Tuning a nanobody against a DUF4242 domain

The target is a DUF4242 domain-containing protein from Gammaproteobacteria incertae sedis, possibly just one domain of it: MYVAIRHEISDSNAFWEKASSFVIPPDIKLLYSFPNQDGAKGNCLWEAESVAAVKKFVEGNLGQFSINEYYEVNPNNSIGIQ

The starting binder is a 121-residue nanobody (VHH): QVQLQESGGGLVQAGGSLRLSCTYSGQIFHIVKLGWFRQAPGKERETVATILVYATGTQYADAVKGRFTISRDNAKDTVYLEMNSLKPEDTAVYYCASKLFGSRTPEWDNWGQGTQVTVSS

This is the structural model for those sequences.
């Protein structure tokens, strides 16, 4: 399944420093990342078995630097994903 | 894949200045951090400076603070290391590296071939 995330990033330097150093576990896969120009906002697309698996990882590593909204993507009505 | 190419190394007298450049190409939109590293003969490779791609943060090794500056030019896909007040102990091969977002390892993902910097006394 696919999980989209909208990030509102409160500490851009801390968020992106942590994002540069974390190790993604084998049960989730980052497909796309769409940061804005100043790094205070971002959107991501993940492939995973559940929203909970993605949320656990992202909140555990980045949740103190951002407010994150998670939702399951409908691939059948999406353009650009397999 | 990201390809990295360093340039700007050479021989310089102590107290002099050099500017290193590193151009990056390929799938560069995955780069989250860029860095300069150096390795002197018989020593382990060490971090010199790093810069975030999606924010403003930079970090420097203590030995180079106040003398070296890392910067980026996004229009040219280039990261720079401005080296001032050079000392003989700055003599090393300097490497550019990139860290990719979504990596499954803690290591830096891609490395250039290196450029020699030699500081004479």
């Amino acid at each position: 399944m696919y999980v989209a995330i909208r990030h509102e990033i409160s500490d851009s330097n801390a968020f992106w420093e942590k994002a540069s150093s974390f190790v993604i576990p084998p049960d989730i896969k980052l497909l796309y990342s769409f940061p804005n120009q100043d790094g205070a906002k971002g959107n991501c697309l993940w492939e995973a078995e559940s929203v909970a698996a993605v949320k656990k990882f992202v909140e555990g590593n980045l949740g103190q630097f951002s407010i994150n909204e998670y939702y399951e993507v409908n691939p059948n009505n999406s353009i650009g994903i397999q | 894949q990201v390809q990295l190419q360093e340039s700007g190394g050479g021989l310089v007298q102590a107290g002099g200045s050099l500017r290193l450049s590193c151009t990056y190409s390929g799938q560069i939109f995955h780069i989250v951090k860029l860095g300069w590293f150096r390795q002197a003969p018989g020593k382990e490779r060490e971090t010199v400076a790093t810069i975030l791609v999606y924010a403003t943060g930079t970090q420097y090794a203590d030995a180079v603070k106040g003398r070296f500056t890392i910067s980026r030019d996004n229009a040219k896909d280039t990261v720079y290391l401005e080296m001032n007040s050079l000392k003989p102990e700055d003599t090393a091969v300097y490497y550019c590296a990139s860290k990719l977002f979504g990596s499954r390892t803690p290591e830096w993902d891609n490395w250039g071939q290196g450029t020699q910097v030699t500081v004479s006394s």

The target site includes a helical face (S12, N13, W16, E17, A19, S20), the loop after it (F22 to I28), strand residues K29, L30, S33 and P35, and loop residues D38 and G39. The binder's CDR1 and CDR2 lie against the helix, while CDR3 reaches along the F22 to I28 loop. Numbering is sequential along each chain and follows no antibody scheme.

All structures and outcomes here are computed, and none has been checked by experiment. Each round makes one binder mutation in the parent sequence, the best design up to that point.

Round 1. Problem: What happens when L52→F puts an aromatic ring in CDR2? Solution: Predicted binding is reduced. The leucine rests against target N13, W16 and E17, whereas the phenylalanine variant cannot be placed reliably on the target. The ring may be too bulky for this spot. Leucine stays.

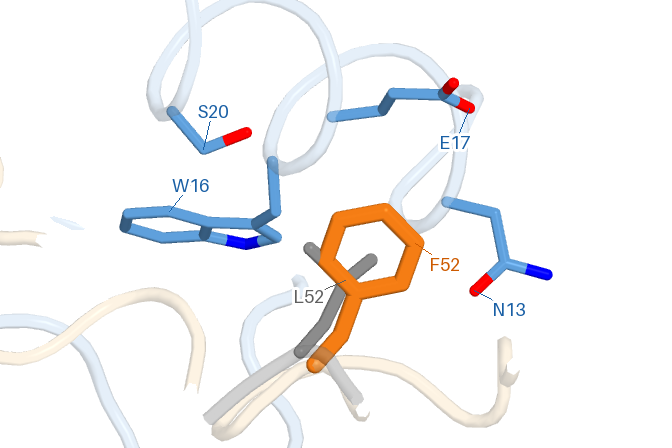
L52→F near target N13, W16, E17 and S20, with the old side chain in gray, the new one in orange and target residues in blue. Dashes in these pictures mark polar contacts in a single prediction; the text counts only contacts that most of the models share.

Round 2. Problem: How does G102→N, which gives a CDR3 glycine a side chain, affect the complex? Solution: Predicted binding is essentially unchanged. Glycine only grazes target I24 and L30, and asparagine settles against L30. A polar amide probably gains little from a hydrocarbon neighbour, and the parent is kept.

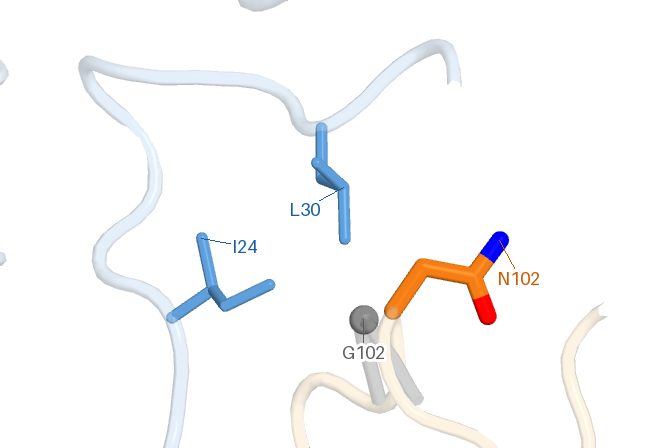
G102→N beside target I24 and L30.

Round 3. Problem: Does K99→R, trading one positive CDR3 residue for another, make a difference? Solution: Predicted affinity stays about level. Lysine leans on target S20, while arginine hydrogen-bonds to the backbone of S20 and F22, and binder R104 picks up a contact with target I24. New hydrogen bonds must repay the cost of displacing water, which may explain the tie. Lysine is retained.

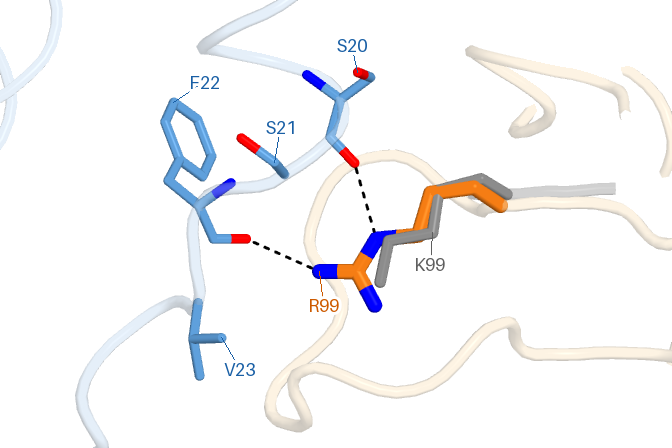
K99→R with target S20, S21, F22 and V23.

Round 4. Problem: How does L52→H, with its small polar ring, fare in CDR2? Solution: It underperforms in silico. No dependable model of the complex emerges to compare with leucine's fit on target N13, W16 and E17. A flat, polar ring is plausibly a poor substitute for a branched hydrocarbon, and the mutation is dropped.

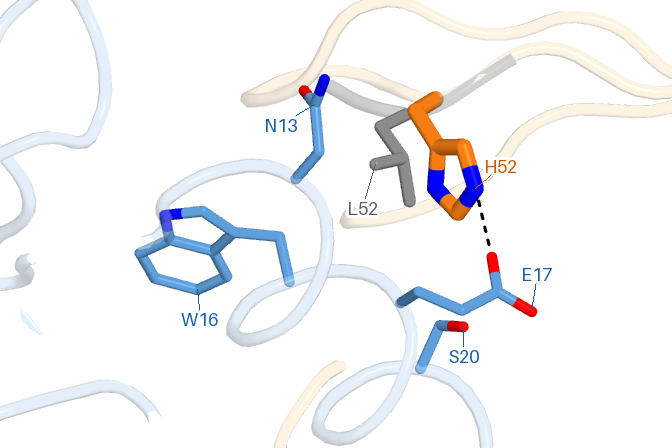
L52→H among target N13, W16, E17 and S20.

Round 5. Problem: What does A55→S do by adding a hydroxyl to CDR2? Solution: Predicted binding hardly moves. Alanine touches target S12, N13 and W16. Serine keeps the first two and hydrogen-bonds to N13, but binder T56 gives up a hydrogen bond to that same residue. This looks like an even exchange, and alanine remains.

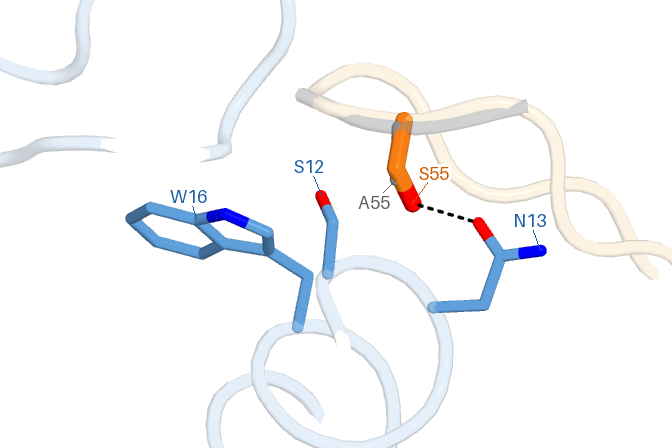
A55→S next to target S12, N13 and W16.

Round 6. Problem: What follows from K99→H in CDR3? Solution: Predicted affinity decreases. Lysine lies against target S20, but with histidine the binding mode becomes uncertain. Since arginine is tolerated, this position may prefer a long, positive side chain to a short, mostly neutral ring. The parent stands.

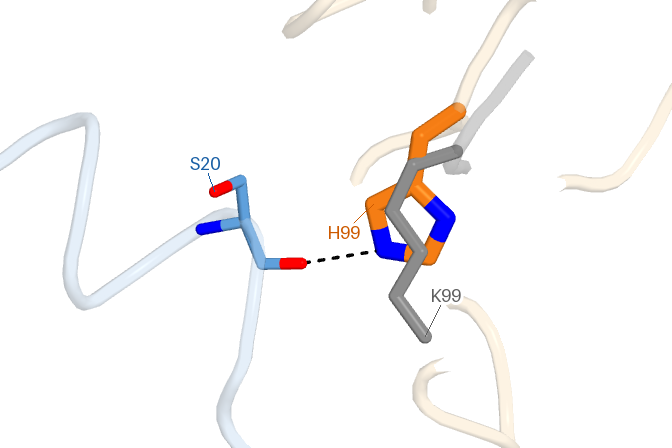
K99→H beside target S20.

Round 7. Problem: How does the interface respond when L52→D brings a negative charge into CDR2? Solution: Predicted binding is much weaker. The variant has no trustworthy bound structure, so the reason must be inferred. Aspartate would remove the nonpolar surface that meets target W16 and put an acid near the acidic E17. It is rejected.

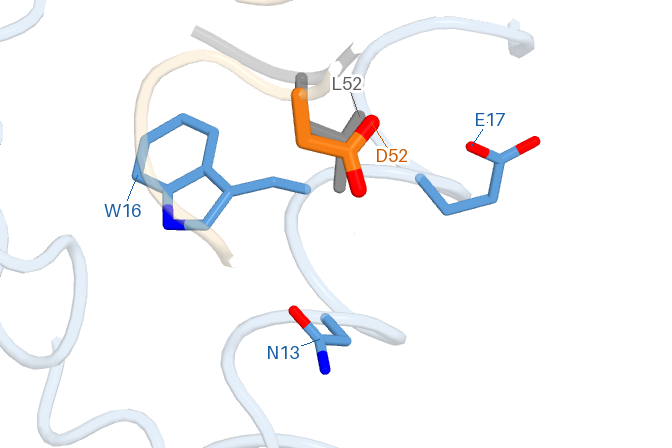
L52→D with target N13, W16 and E17.

Round 8. Problem: What is the effect of F101→I, replacing a CDR3 ring with a smaller branched side chain? Solution: Predicted binding is improved. Phenylalanine reaches target W16, A19, F22, L30 and S33, whereas isoleucine touches only A19, and binder R104 gains a contact with target I24. The contacts alone do not explain the gain, though a smaller residue may let the loop settle more comfortably. I101 enters the parent sequence.

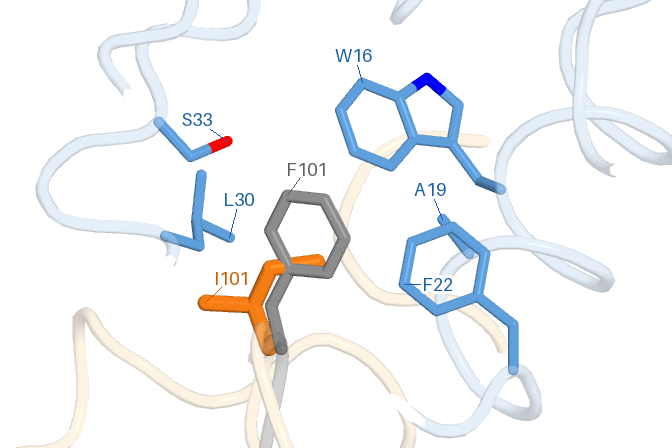
F101→I amid target W16, A19, F22, L30 and S33.

Round 9. Problem: What comes of V32→I, which adds one carbon in CDR1? Solution: Predicted affinity increases. In this parent, valine touches only target S20, while isoleucine spans W16, A19 and S20. Binder I101 loses its contact with A19, but the extra carbon appears to cover the helix better while keeping valine's branch next to the backbone. I32 is carried forward.

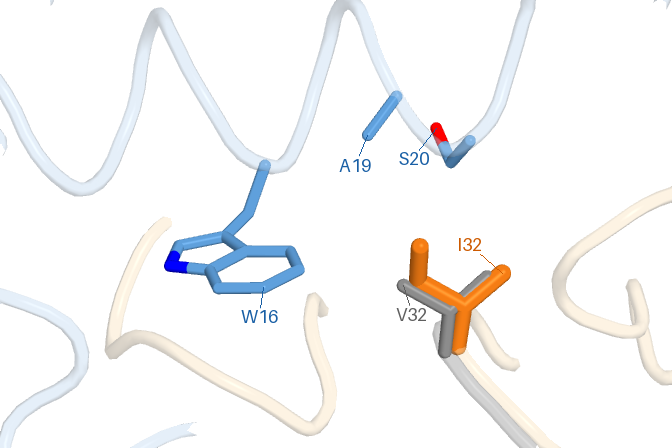
V32→I against target W16, A19 and S20.

Round 10. Problem: What does the neutral amide of L52→N do in CDR2? Solution: It is predicted to destabilize the complex severely. Leucine's seat on target N13, W16 and E17 gives way to an unresolved binding mode. Asparagine resembles aspartate without the charge, so repulsion is unlikely to be the whole story, and lost nonpolar packing could account for both. The parent is kept.

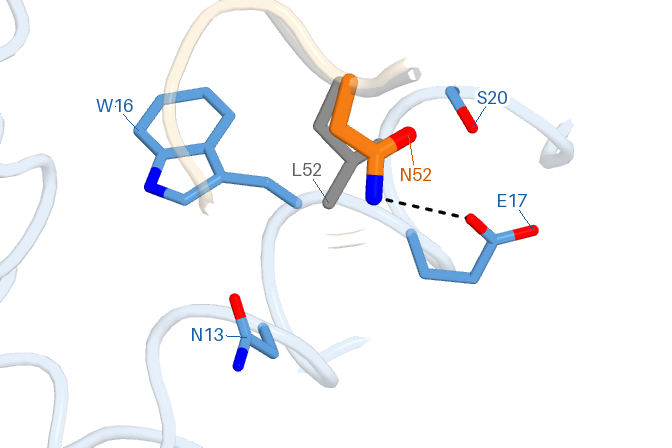
L52→N near target N13, W16, E17 and S20.

Round 11. Problem: Does removing a methyl group in CDR3 through T105→S matter? Solution: The two designs perform about equally in silico. Threonine and serine both merely brush target V23, so the methyl seems to contribute little. Threonine stays.

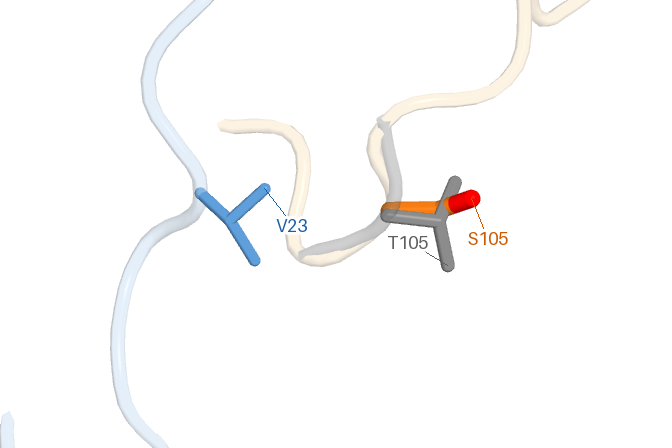
T105→S beside target V23.

Round 12. Problem: How does R104→K, which keeps a positive charge in CDR3, compare with the parent? Solution: Predicted binding is weaker. Both residues lie against target I24 and hydrogen-bond to the backbone of P25 and I28, so the contacts do not reveal why. Arginine's broad guanidinium group may bridge those backbone oxygens with better geometry than a single amino group. Arginine is retained.

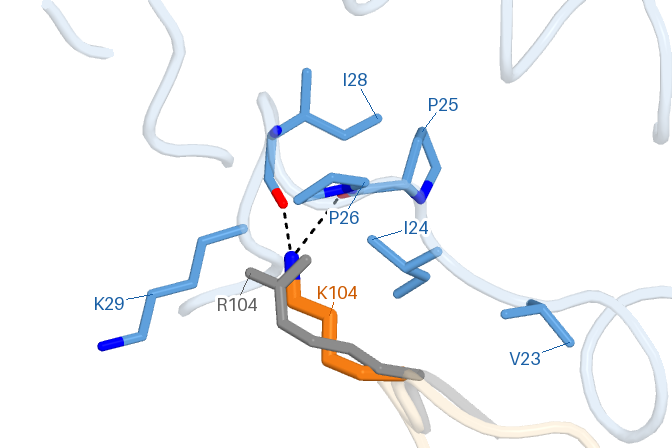
R104→K along target V23, I24, P25, P26, I28 and K29.

Round 13. Problem: What happens when A55→Q lengthens this CDR2 side chain? Solution: Predicted affinity decreases sharply. Glutamine touches and hydrogen-bonds to target S12 but loses alanine's contacts with N13 and W16, and binder T56 loses its backbone hydrogen bond to N13. With serine tolerated, size is the likely cause, as a long side chain could lift CDR2 off the helix. The mutation is discarded.

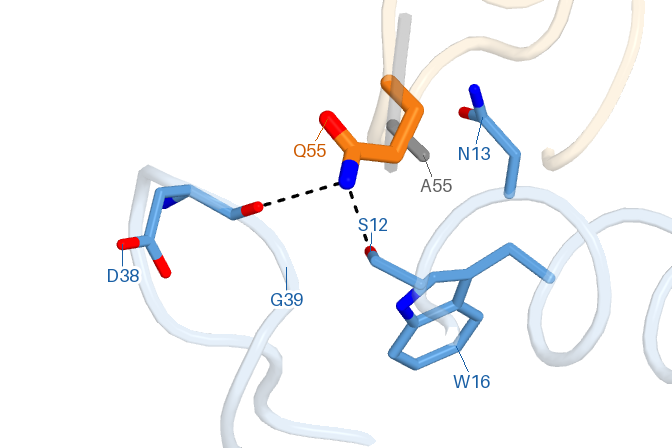
A55→Q with target S12, N13, W16, D38 and G39.

Round 14. Problem: What does the long, uncharged side chain of R104→M do in CDR3? Solution: Predicted binding is reduced. Methionine rests on target P26, giving up the I24 contact and the hydrogen bonds to the P25 and I28 backbone. Together with the lysine result, this suggests that neither length nor charge alone replaces the guanidinium group. Arginine stays.

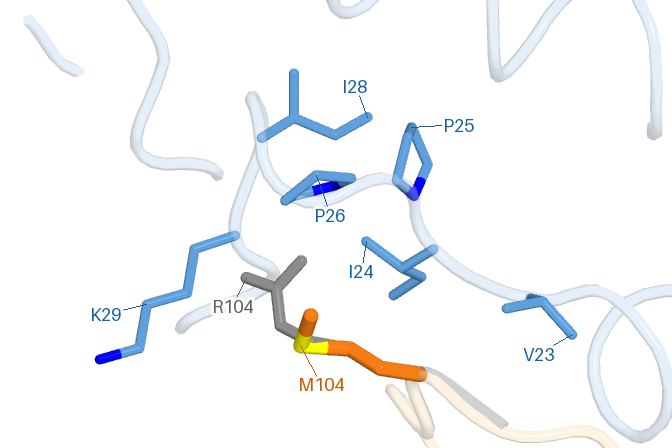
R104→M along target V23, I24, P25, P26, I28 and K29.

Round 15. Problem: How does L52→V, a shorter hydrocarbon in CDR2, perform? Solution: It underperforms by a wide margin in silico. Valine still touches target W16 and E17 but no longer reaches N13. Binder K33 also loses its hydrogen bond to target S20, and binder A55 its contact with target S12. Being nonpolar is apparently not enough, and leucine's reach may help seat its neighbours. The parent stands.

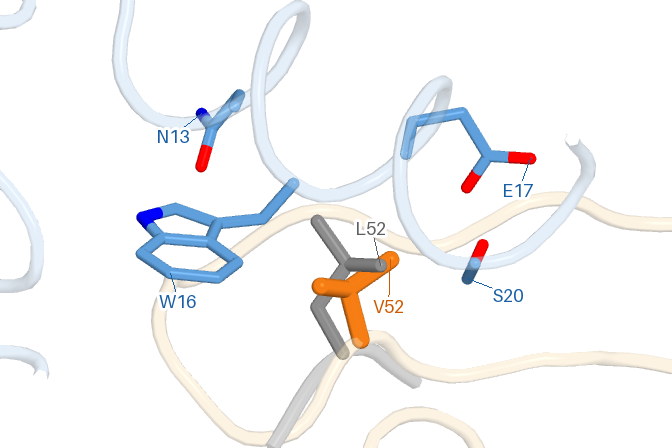
L52→V among target N13, W16, E17 and S20.

Round 16. Problem: What results when L52→K places a positive charge in CDR2? Solution: Predicted binding is far weaker. Although leucine's partners include the acidic target E17, the lysine variant yields no credible complex. E17 already forms a salt bridge with binder K33, and another charge probably cannot make up for leucine's fit against target N13 and W16. Lysine is not adopted.

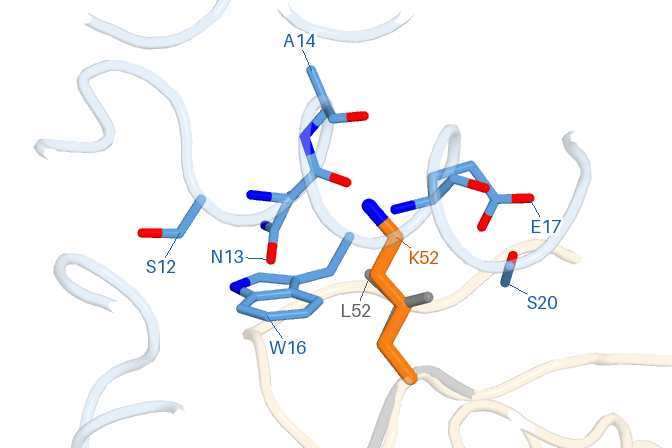
L52→K, with the variant laid onto the earlier design's pose, near target S12, N13, A14, W16, E17 and S20.

Round 17. Problem: Does I32→L, a swap between isomers in CDR1, change anything? Solution: Predicted affinity falls steeply. Both side chains touch target W16, A19 and S20, which leaves the drop unexplained by contacts. Valine and isoleucine branch at the first side-chain carbon and leucine at the second, so the shape of the loop or the snugness of its fit may depend on that branch. Isoleucine remains.

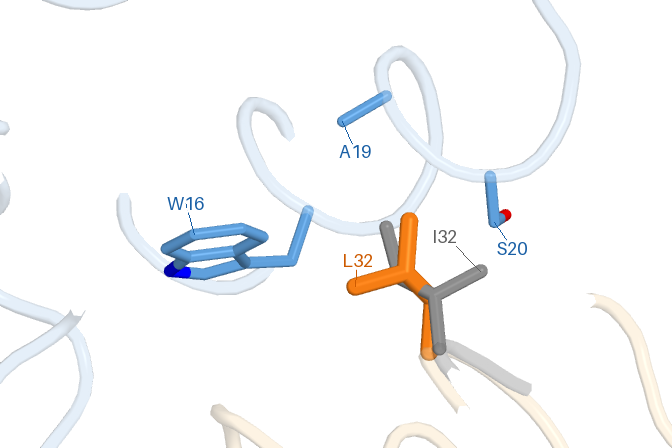
I32→L against target W16, A19 and S20.

Round 18. Problem: What does Y54→R do by exchanging a CDR2 ring for a long, charged side chain? Solution: It is predicted to stabilize the complex. Arginine preserves tyrosine's contacts with target W16 and P35 and adds a hydrogen bond to target S33. That bond plausibly contributes to the gain, and a guanidinium group can also interact favorably with a tryptophan ring. R54 joins the parent sequence.

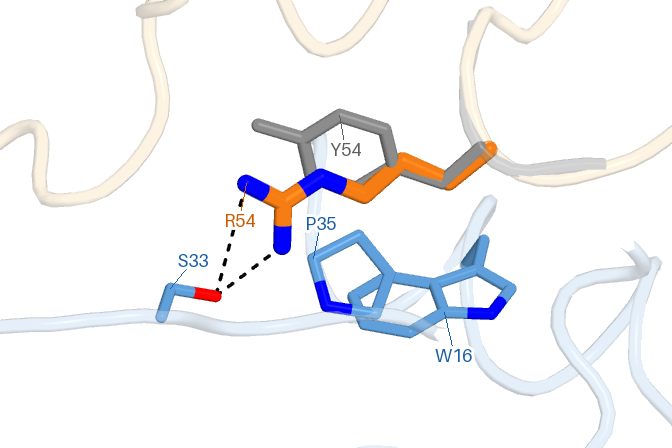
Y54→R with target W16, S33 and P35.

Round 19. Problem: What is the effect of trimming a CDR2 side chain with Q59→A? Solution: Predicted binding is effectively unchanged. Glutamine only skims target E17, and alanine makes no lasting contact with the target. The position appears peripheral, and glutamine is kept.

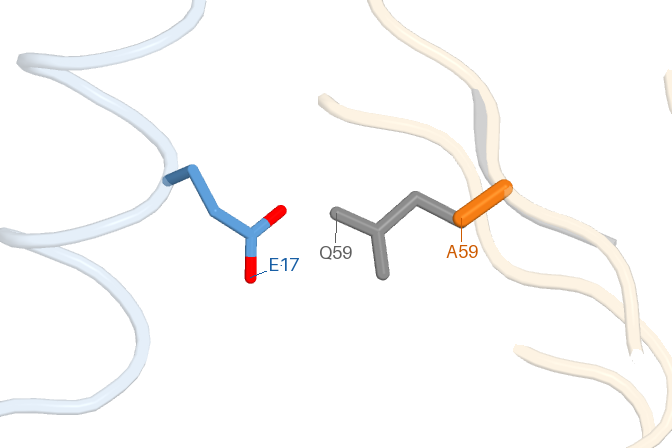
Q59→A near target E17.

The best design overall carries V32→I + Y54→R + F101→I. It far outperforms the starting nanobody in silico, and its interface is modelled with confidence.

Its sequence is: QVQLQESGGGLVQAGGSLRLSCTYSGQIFHIIKLGWFRQAPGKERETVATILVRATGTQYADAVKGRFTISRDNAKDTVYLEMNSLKPEDTAVYYCASKLIGSRTPEWDNWGQGTQVTVSS

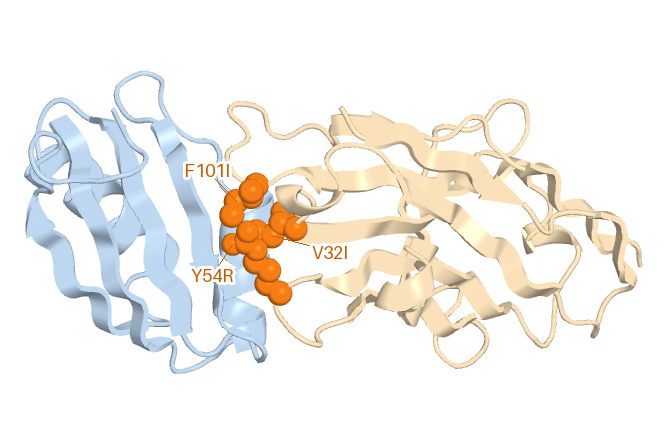
The final complex, with the target in pale blue, the binder in pale orange and the side chains that differ from the start as orange spheres.

What does this target want from a binder? On the helix around target W16, the predictions favor nonpolar side chains of closely matched shape. Binder position 52 prefers leucine to every aromatic, polar, charged or shorter residue tried, and position 32 prefers isoleucine to valine and especially to leucine. Position 55 should stay small, as alanine or serine, leaving the backbone of binder T56 and G57 within hydrogen-bonding distance of target N13. At position 101, isoleucine, which touches target L30 in the final model, is favored over phenylalanine.

Around that core, the predictions favor arginine at binder position 54, reaching target S33, and at 104, gripping the backbone of target P25 and I28. Position 99 accepts lysine or arginine near target S20. The final model also retains the salt bridge from binder K33 to target E17, the backbone pairing of binder S103 with target I24, and binder P106 against target V23, though these binder residues are never varied. Positions 59, 102 and 105 are indifferent to the single mutation tried at each.

The predictions argue against replacing binder L52, putting a long side chain at 55, using histidine at 99, or swapping R104 for lysine or methionine. Even a conservative mutation that keeps every contact can lower predicted affinity on this surface.